Biochemist: The target is the fungal transcription elongation factor SPT4: MSNYKISRKNTRACYLCGIIQPYTTFQREGCPNCESILQVSTRVDDCTSATFDGTVAVLNPKDSWVCKWQRWVKCVPGIYAVKISGQFDEEIVDELERQGITYQPRDGSAQE

The starting minibinder is: DKKIKEAIKVARDIIEQLRDEGAIVRSIKDKKGDKLVLFIFARYKDDPSDKINVIIDVSKNSKPPLIDSNNVYLLLPQ

Predicted starting complex, target first:
Amino acid sequence: MSNYKISRKNTRACYLCGIIQPYTTFQREGCPNCESILQVSTRVDDCTSATFDGTVAVLNPKDSWVCKWQRWVKCVPGIYAVKISGQFDEEIVDELERQGITYQPRDGSAQE
Amino acid sequence: DKKIKEAIKVARDIIEQLRDEGAIVRSIKDKKGDKLVLFIFARYKDDPSDKINVIIDVSKNSKPPLIDSNNVYLLLPQ
């Protein structure tokens, strides 16, 4: 199974974990990291961004800077964005807070 | 070694997917000591501004360099 799906058009980055997948992959399979938290497959437009920078294939999440930047989400091997434009709607942020998850936008404002 | 073989396998998978969509794909291997980075550059004939760049970083103990918004960041493992 390939965790490294990429498409010319309509590729999205998950706001929460940063994984990059085609829109249709998010619809069909959900987010491999976040589906149980957010049910991304039912609301792909609300949970993913079409605008992102930096595309990095992560082979070993434990050794990867991408996973260190995620701080709280266990990542699977895959293609990840370094910066993601936009953020969740306040309603979804509230959902995350109720589950004990503090969301920090990946728009570069806390870049290290 | 085993990390390099796996990285090449992942690169080949990504390149194959991009070529199946009609991309013209180039790849570059940049090895300097024990640092290895594989770069994948995909372009399309019908729209030269449509680009996909992917970095596969198998390096150790390096920090990613910051690249402008039109480039792919290099991830450096701890």

All structures and binding effects here are computed predictions, not experimental findings.

Is the binder edit V10->Y/E21->D/D47->P harmful or helpful to the complex?

Structural biologist: Very harmful, the prediction says. In the starting binder's first helix, V10 rests against target Y4 and L59, while E21 hydrogen-bonds to target S7 and the backbone of R8. Loop residue D47 only grazes target R8. The variant cannot be placed reliably; tyrosine may crowd the valine's site, but no single edit can be blamed.

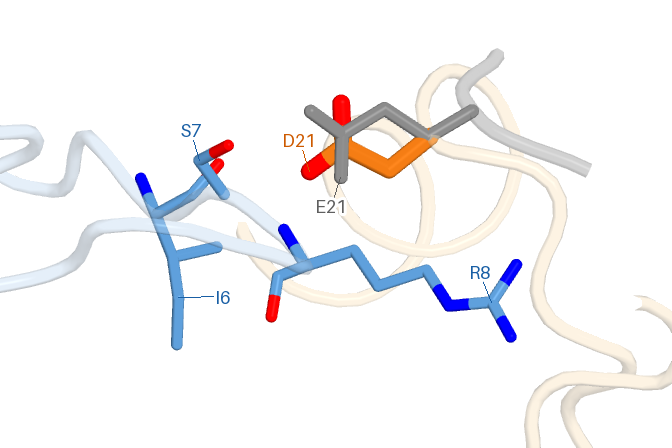
Binder E21->D, overlaid on the earlier pose, with the old side chain gray, the new one orange and target I6, S7 and R8 blue. Each close-up shows one of several predicted models, with close polar atoms joined by dashes; the discussion ignores those that don't recur across predictions.

Biochemist: Does E21->Y/P77->N favour binding or disfavour it?

Structural biologist: It is predicted to disfavour it. Binder P77 lies in a loop without lasting target contact, so suspicion falls on replacing the glutamate beside target S7 and R8 with a bulky ring. Without a dependable model of the complex, that remains an inference.

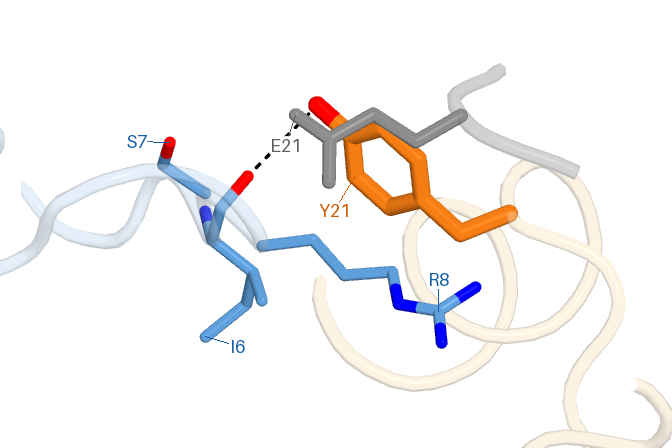
Binder E21->Y beside target I6, S7 and R8.

Biochemist: Is the E6->R/K60->Y/S69->K design a better binder than the running best?

Structural biologist: Yes, it is predicted to be better, and all three edits carry forward. On the helix, binder R6 keeps the glutamate's contact with target L59 and adds hydrogen bonds to that residue's backbone and to target N60, as suits a long hydrogen-bond donor. In the loops, binder Y60 brushes target D63, where lysine had no steady partner, and K69 lies against target W69, whereas serine only grazed target D53. Elsewhere, binder D57 gains contact with target V66, though some contacts go, including the hydrogen bond from binder E21 to target S7. The credit belongs to the set.

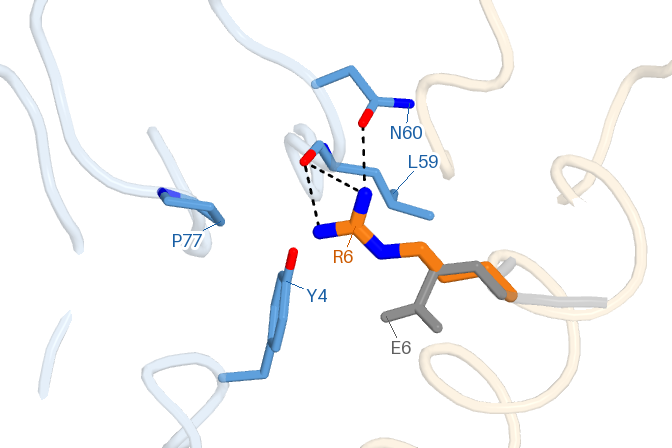
Binder E6->R with target Y4, L59, N60 and P77.

Biochemist: Does E21->R/I55->Q/D57->N harm or help the complex?

Structural biologist: It harms it badly in the prediction, leaving no trustworthy arrangement. Binder I55, in the third strand, pairs its backbone with target T55 and A57 and touches V56. Binder D57, in the following loop, extends that pairing and hydrogen-bonds to target S64. Changing them could unsettle the pairing, while arginine at binder position 21 could repel target R8.

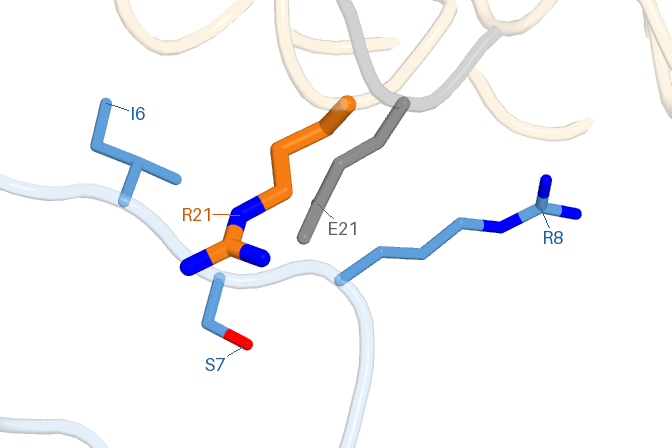
Binder E21->R near target I6, S7 and R8.

Biochemist: Is binding favoured or disfavoured by V10->Y/D46->T?

Structural biologist: Strongly disfavoured, as computed, with no convincing bound position. Threonine cannot replace the salt bridge from binder loop residue D46 to target R8, and tyrosine may be too large against target Y4 and L59. Both designs containing V10->Y have fared poorly, but neither isolates it.

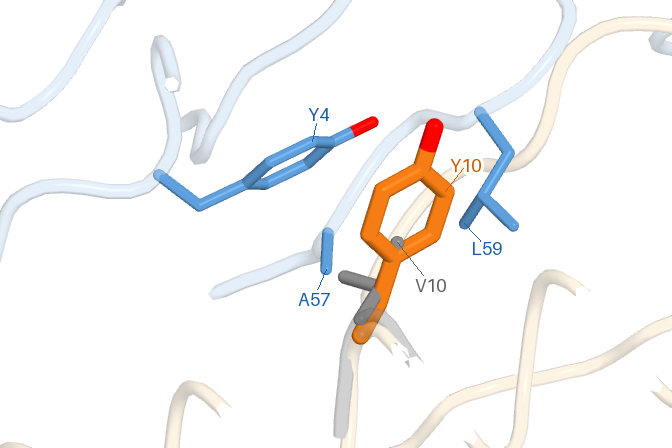
Binder V10->Y, overlaid on the earlier pose, with target Y4, A57 and L59.

Biochemist: Does D57->L/Y60->N make a better binder than the running best?

Structural biologist: No, it is expected to be a far poorer binder, and its placement is uncertain. Leucine's side chain cannot hydrogen-bond to target S64, which may matter more than altering binder Y60's faint touch on target D63.

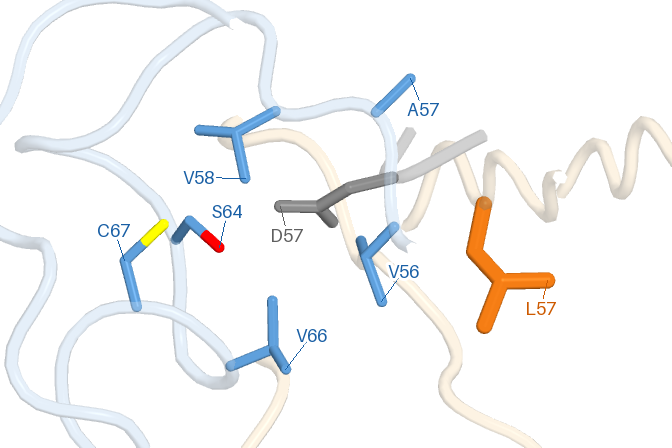
Binder D57->L, overlaid on the earlier pose, near target A57, S64 and V66.

Biochemist: Is D13->F/I55->L harmful or helpful?

Structural biologist: Helpful, by prediction, and this becomes the running best. Binder helix position 13 trades a hydrogen bond to target S2 for contact with target M1 and Y4, whose nonpolar surfaces plausibly suit phenylalanine. Binder L55 retains the backbone pairing with target T55 and A57 but loses contact with V56. Binder V10 also reaches target M1, and binder V72 meets target W69, while binder R6 loses its bond to target N60 and Q17 its packing against target I6. Either edit could supply the gain.

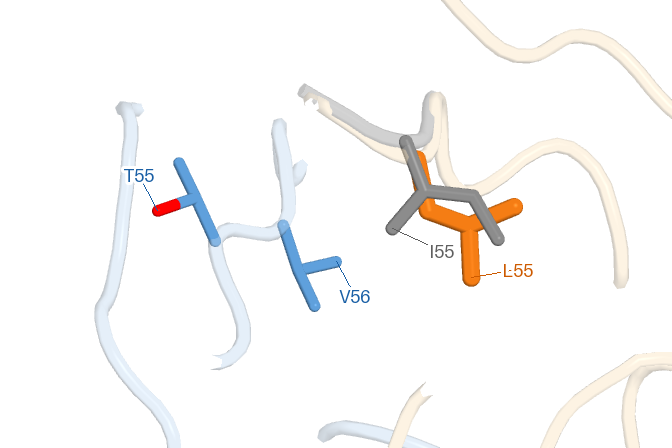
Binder I55->L alongside target T55 and V56.

Biochemist: Does E21->D alone favour binding or disfavour it?

Structural biologist: Neither, it seems from the prediction, so the running best stands. The shorter acid still touches target R8 and bonds to its backbone. Contact with target S7 goes, while binder Q17 settles against target I6 again. Keeping the charge and the backbone bond may be enough.

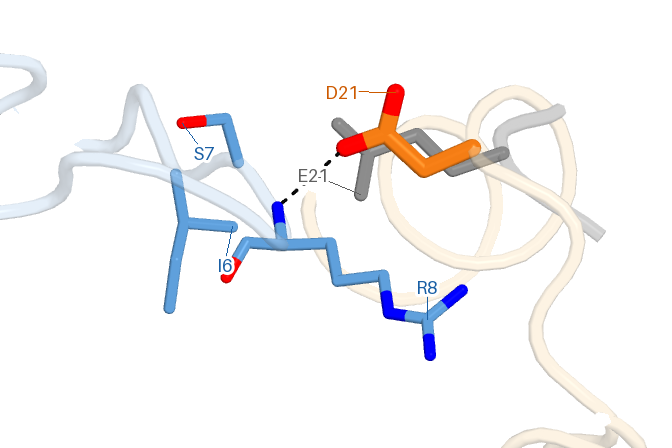
Binder E21->D with target I6, S7 and R8.

Biochemist: Is the L18->F/Y44->F design a better binder?

Structural biologist: No, it is modelled as on par with the running best and is not kept. Binder helix position 18 still leans on target I6, and loop position 44 on target R8. Apparently the first accepts a larger hydrophobic group and the second can spare its hydroxyl. Binder Y60 and Y73 lose contact with target D63 and G54, respectively, at no evident net cost.

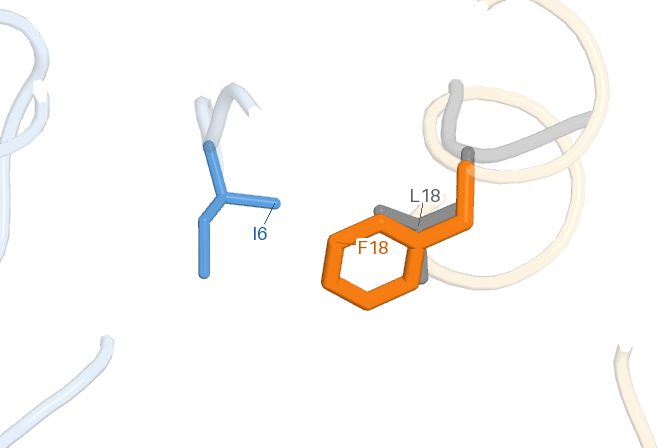
Binder L18->F beside target I6.

Biochemist: Is L18->E/E21->D harmful or helpful to the complex?

Structural biologist: Severely harmful in the model, which finds no reliable fit. Since E21->D alone is neutral in this same binder, L18->E is the likely cause, by itself or in combination. It brings a charge to target I6, where hydrophobic leucine and phenylalanine both serve.

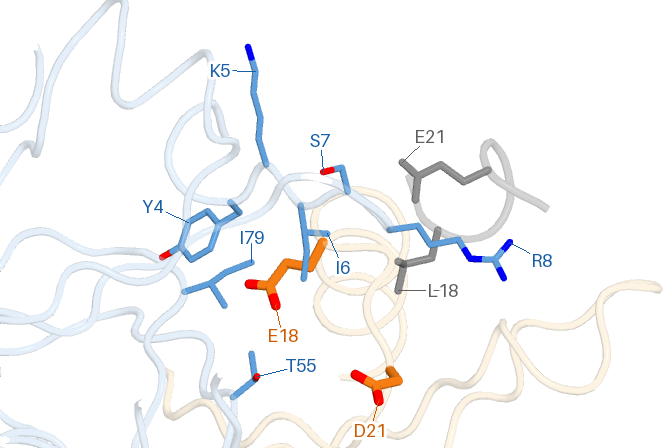
Binder L18->E/E21->D, overlaid on the earlier pose, near target I6, S7, R8 and I79.

Biochemist: Does N61->K favour binding or disfavour it?

Structural biologist: It favours predicted binding and joins the running best. In this binder loop, asparagine skims target D63, W65 and K68; lysine skims only W65, and binder Y60 loses contact with target D63. Attraction to that aspartate is conceivable, but no salt bridge appears, and the contacts do not explain the gain.

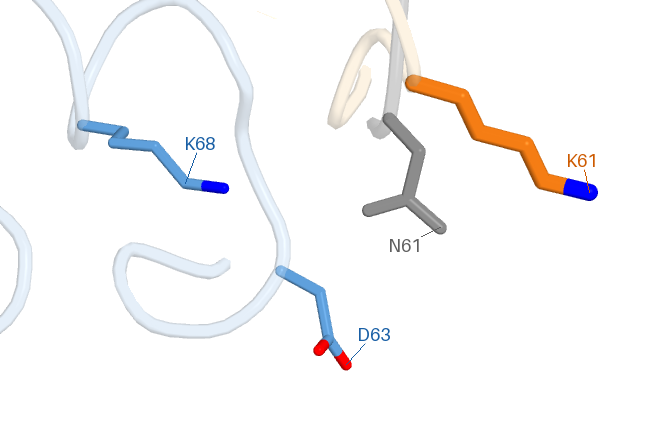
Binder N61->K with target D63 and K68.

Biochemist: Does D57->T/Y73->I bind better than the running best?

Structural biologist: No, its computed binding is much poorer. Binder T57 loses the backbone pairing with target A57 and the hydrogen bond to S64, and now scarcely reaches S64 or V66. Binder V54 also leaves target A57, although I56 gains contact there. Binder loop residue I73 sits against target G54, which tyrosine only brushed. The lost bonds at position 57 look the likelier cause, though the edits are not separated.

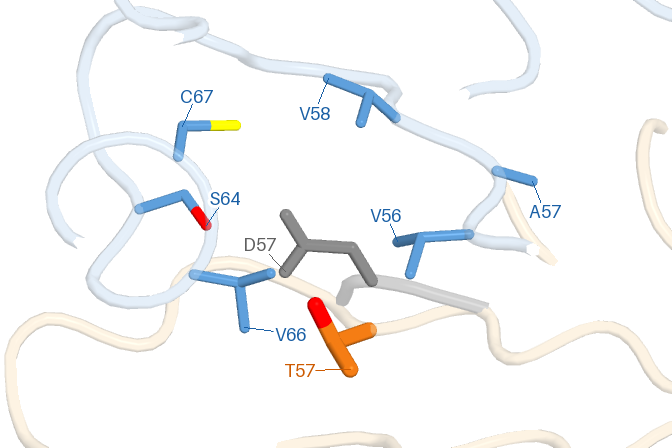
Binder D57->T near target A57, S64 and V66.

Biochemist: Is D57->E harmful or helpful?

Structural biologist: Harmful, according to the prediction. Glutamate keeps the charge, the bonds to target A57 and S64 and the contact with V66, and even adds target V56. Yet binder V54 again loses target A57. The extra length may shift the neighbouring strand, suggesting that size matters here.

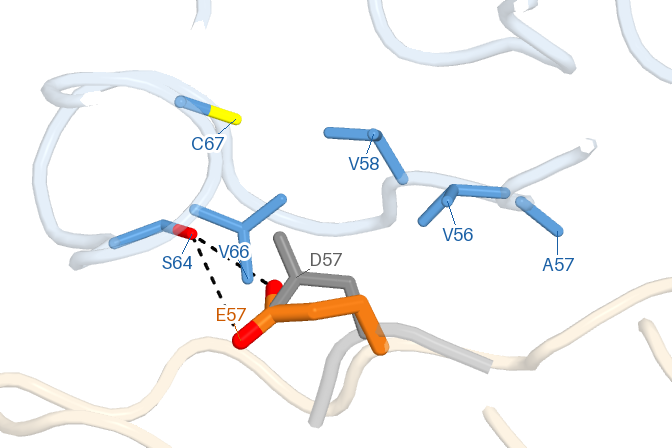
Binder D57->E among target V56, A57, S64 and V66.

Biochemist: Does E21->D/D46->P/V54->L favour or disfavour binding?

Structural biologist: It heavily disfavours modelled binding, and no credible complex emerges. Proline removes binder D46's salt bridge with target R8 and constrains the loop, while leucine may crowd the strand where binder V54 meets target T55 and A57. E21->D is tolerated alone in an earlier design, so the other two are the stronger suspects.

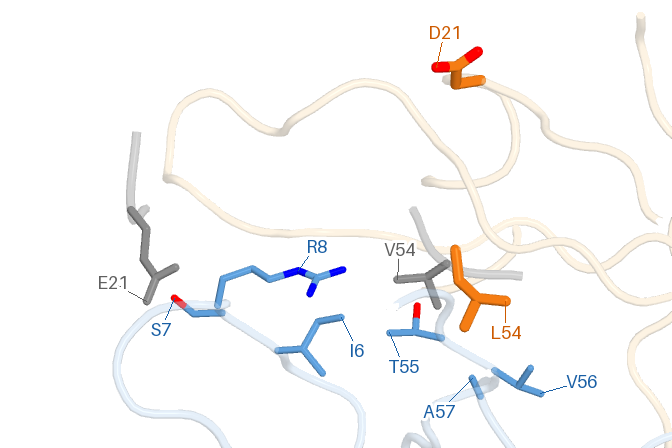
Binder V54->L and E21->D with target I6, S7, R8, T55, V56 and A57.

Biochemist: Is the E21->W design a better binder than the running best?

Structural biologist: No, it is predicted to be far poorer. Its position on the target is unresolved, but tryptophan removes the negative charge beside target R8 and adds considerable bulk. A preference for an acid would fit aspartate's tolerance and the poor designs containing tyrosine or arginine here.

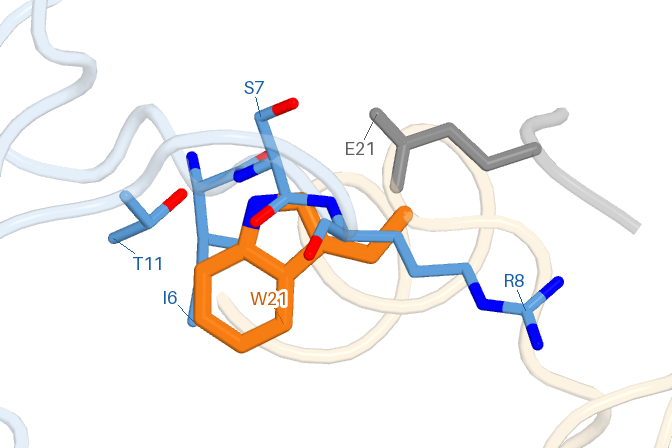
Binder E21->W, overlaid on the earlier pose, with target I6, S7, R8 and T11.

Biochemist: Does L75->V harm or help the complex?

Structural biologist: Neither; it is computed to be roughly neutral and is not carried forward. This binder loop position makes no persistent target contact with either side chain, which probably explains the indifference.

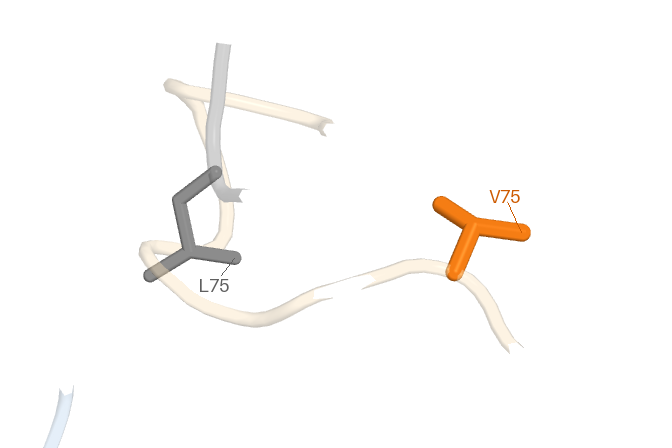
Binder L75->V, with the old binder overlaid on the new pose and no target residue near enough to draw.

Biochemist: Which design is best overall?

Structural biologist: The one carrying E6->R/D13->F/I55->L/K60->Y/N61->K/S69->K. It is predicted to bind far better than the start, with a confidently modelled interface. Its sequence is: DKKIKRAIKVARFIIEQLRDEGAIVRSIKDKKGDKLVLFIFARYKDDPSDKINVLIDVSYKSKPPLIDKNNVYLLLPQ

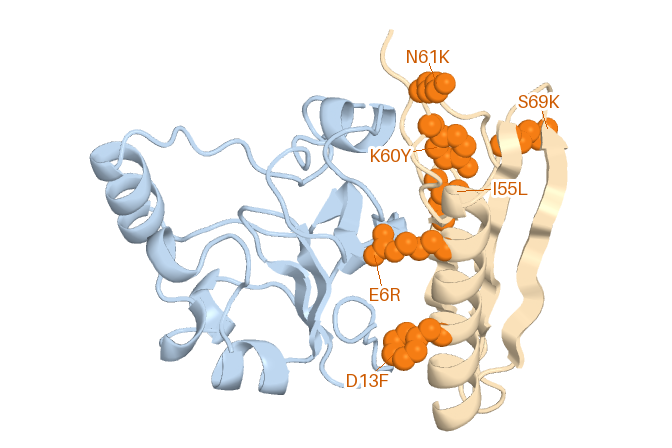
The whole final complex, with the target pale blue, the binder pale orange and side chains that differ from the start as orange spheres.

Biochemist: What does this target want from a binder?

Structural biologist: The predictions favour a helix with a hydrophobic face: binder V10 and F13 against target M1 and Y4, I14 against target I79, and leucine or phenylalanine at 18 against target I6. Binder R6 and V10 cover target L59, and binder Q17 hydrogen-bonds to the backbone of target Y4 and I6. Around target R8, they favour acids at binder positions 21, 46 and 50, with an aromatic ring at 44.

They also favour a strand paired with target T55 and A57, using binder V54, leucine or isoleucine at 55, and then aspartate at 57, which also bonds to target S64. The following binder loop meets target W65 through Y60's backbone and through K63 and P64, with lysine preferred to asparagine at 61.

The clearest things to avoid in the binder are tryptophan at 21, lengthening D57 and, very probably, an acid at 18. Tyrosine at 10, losing the acid at 46 and the other replacements tried at 57 also look unfavourable, although those warnings rest on combined edits.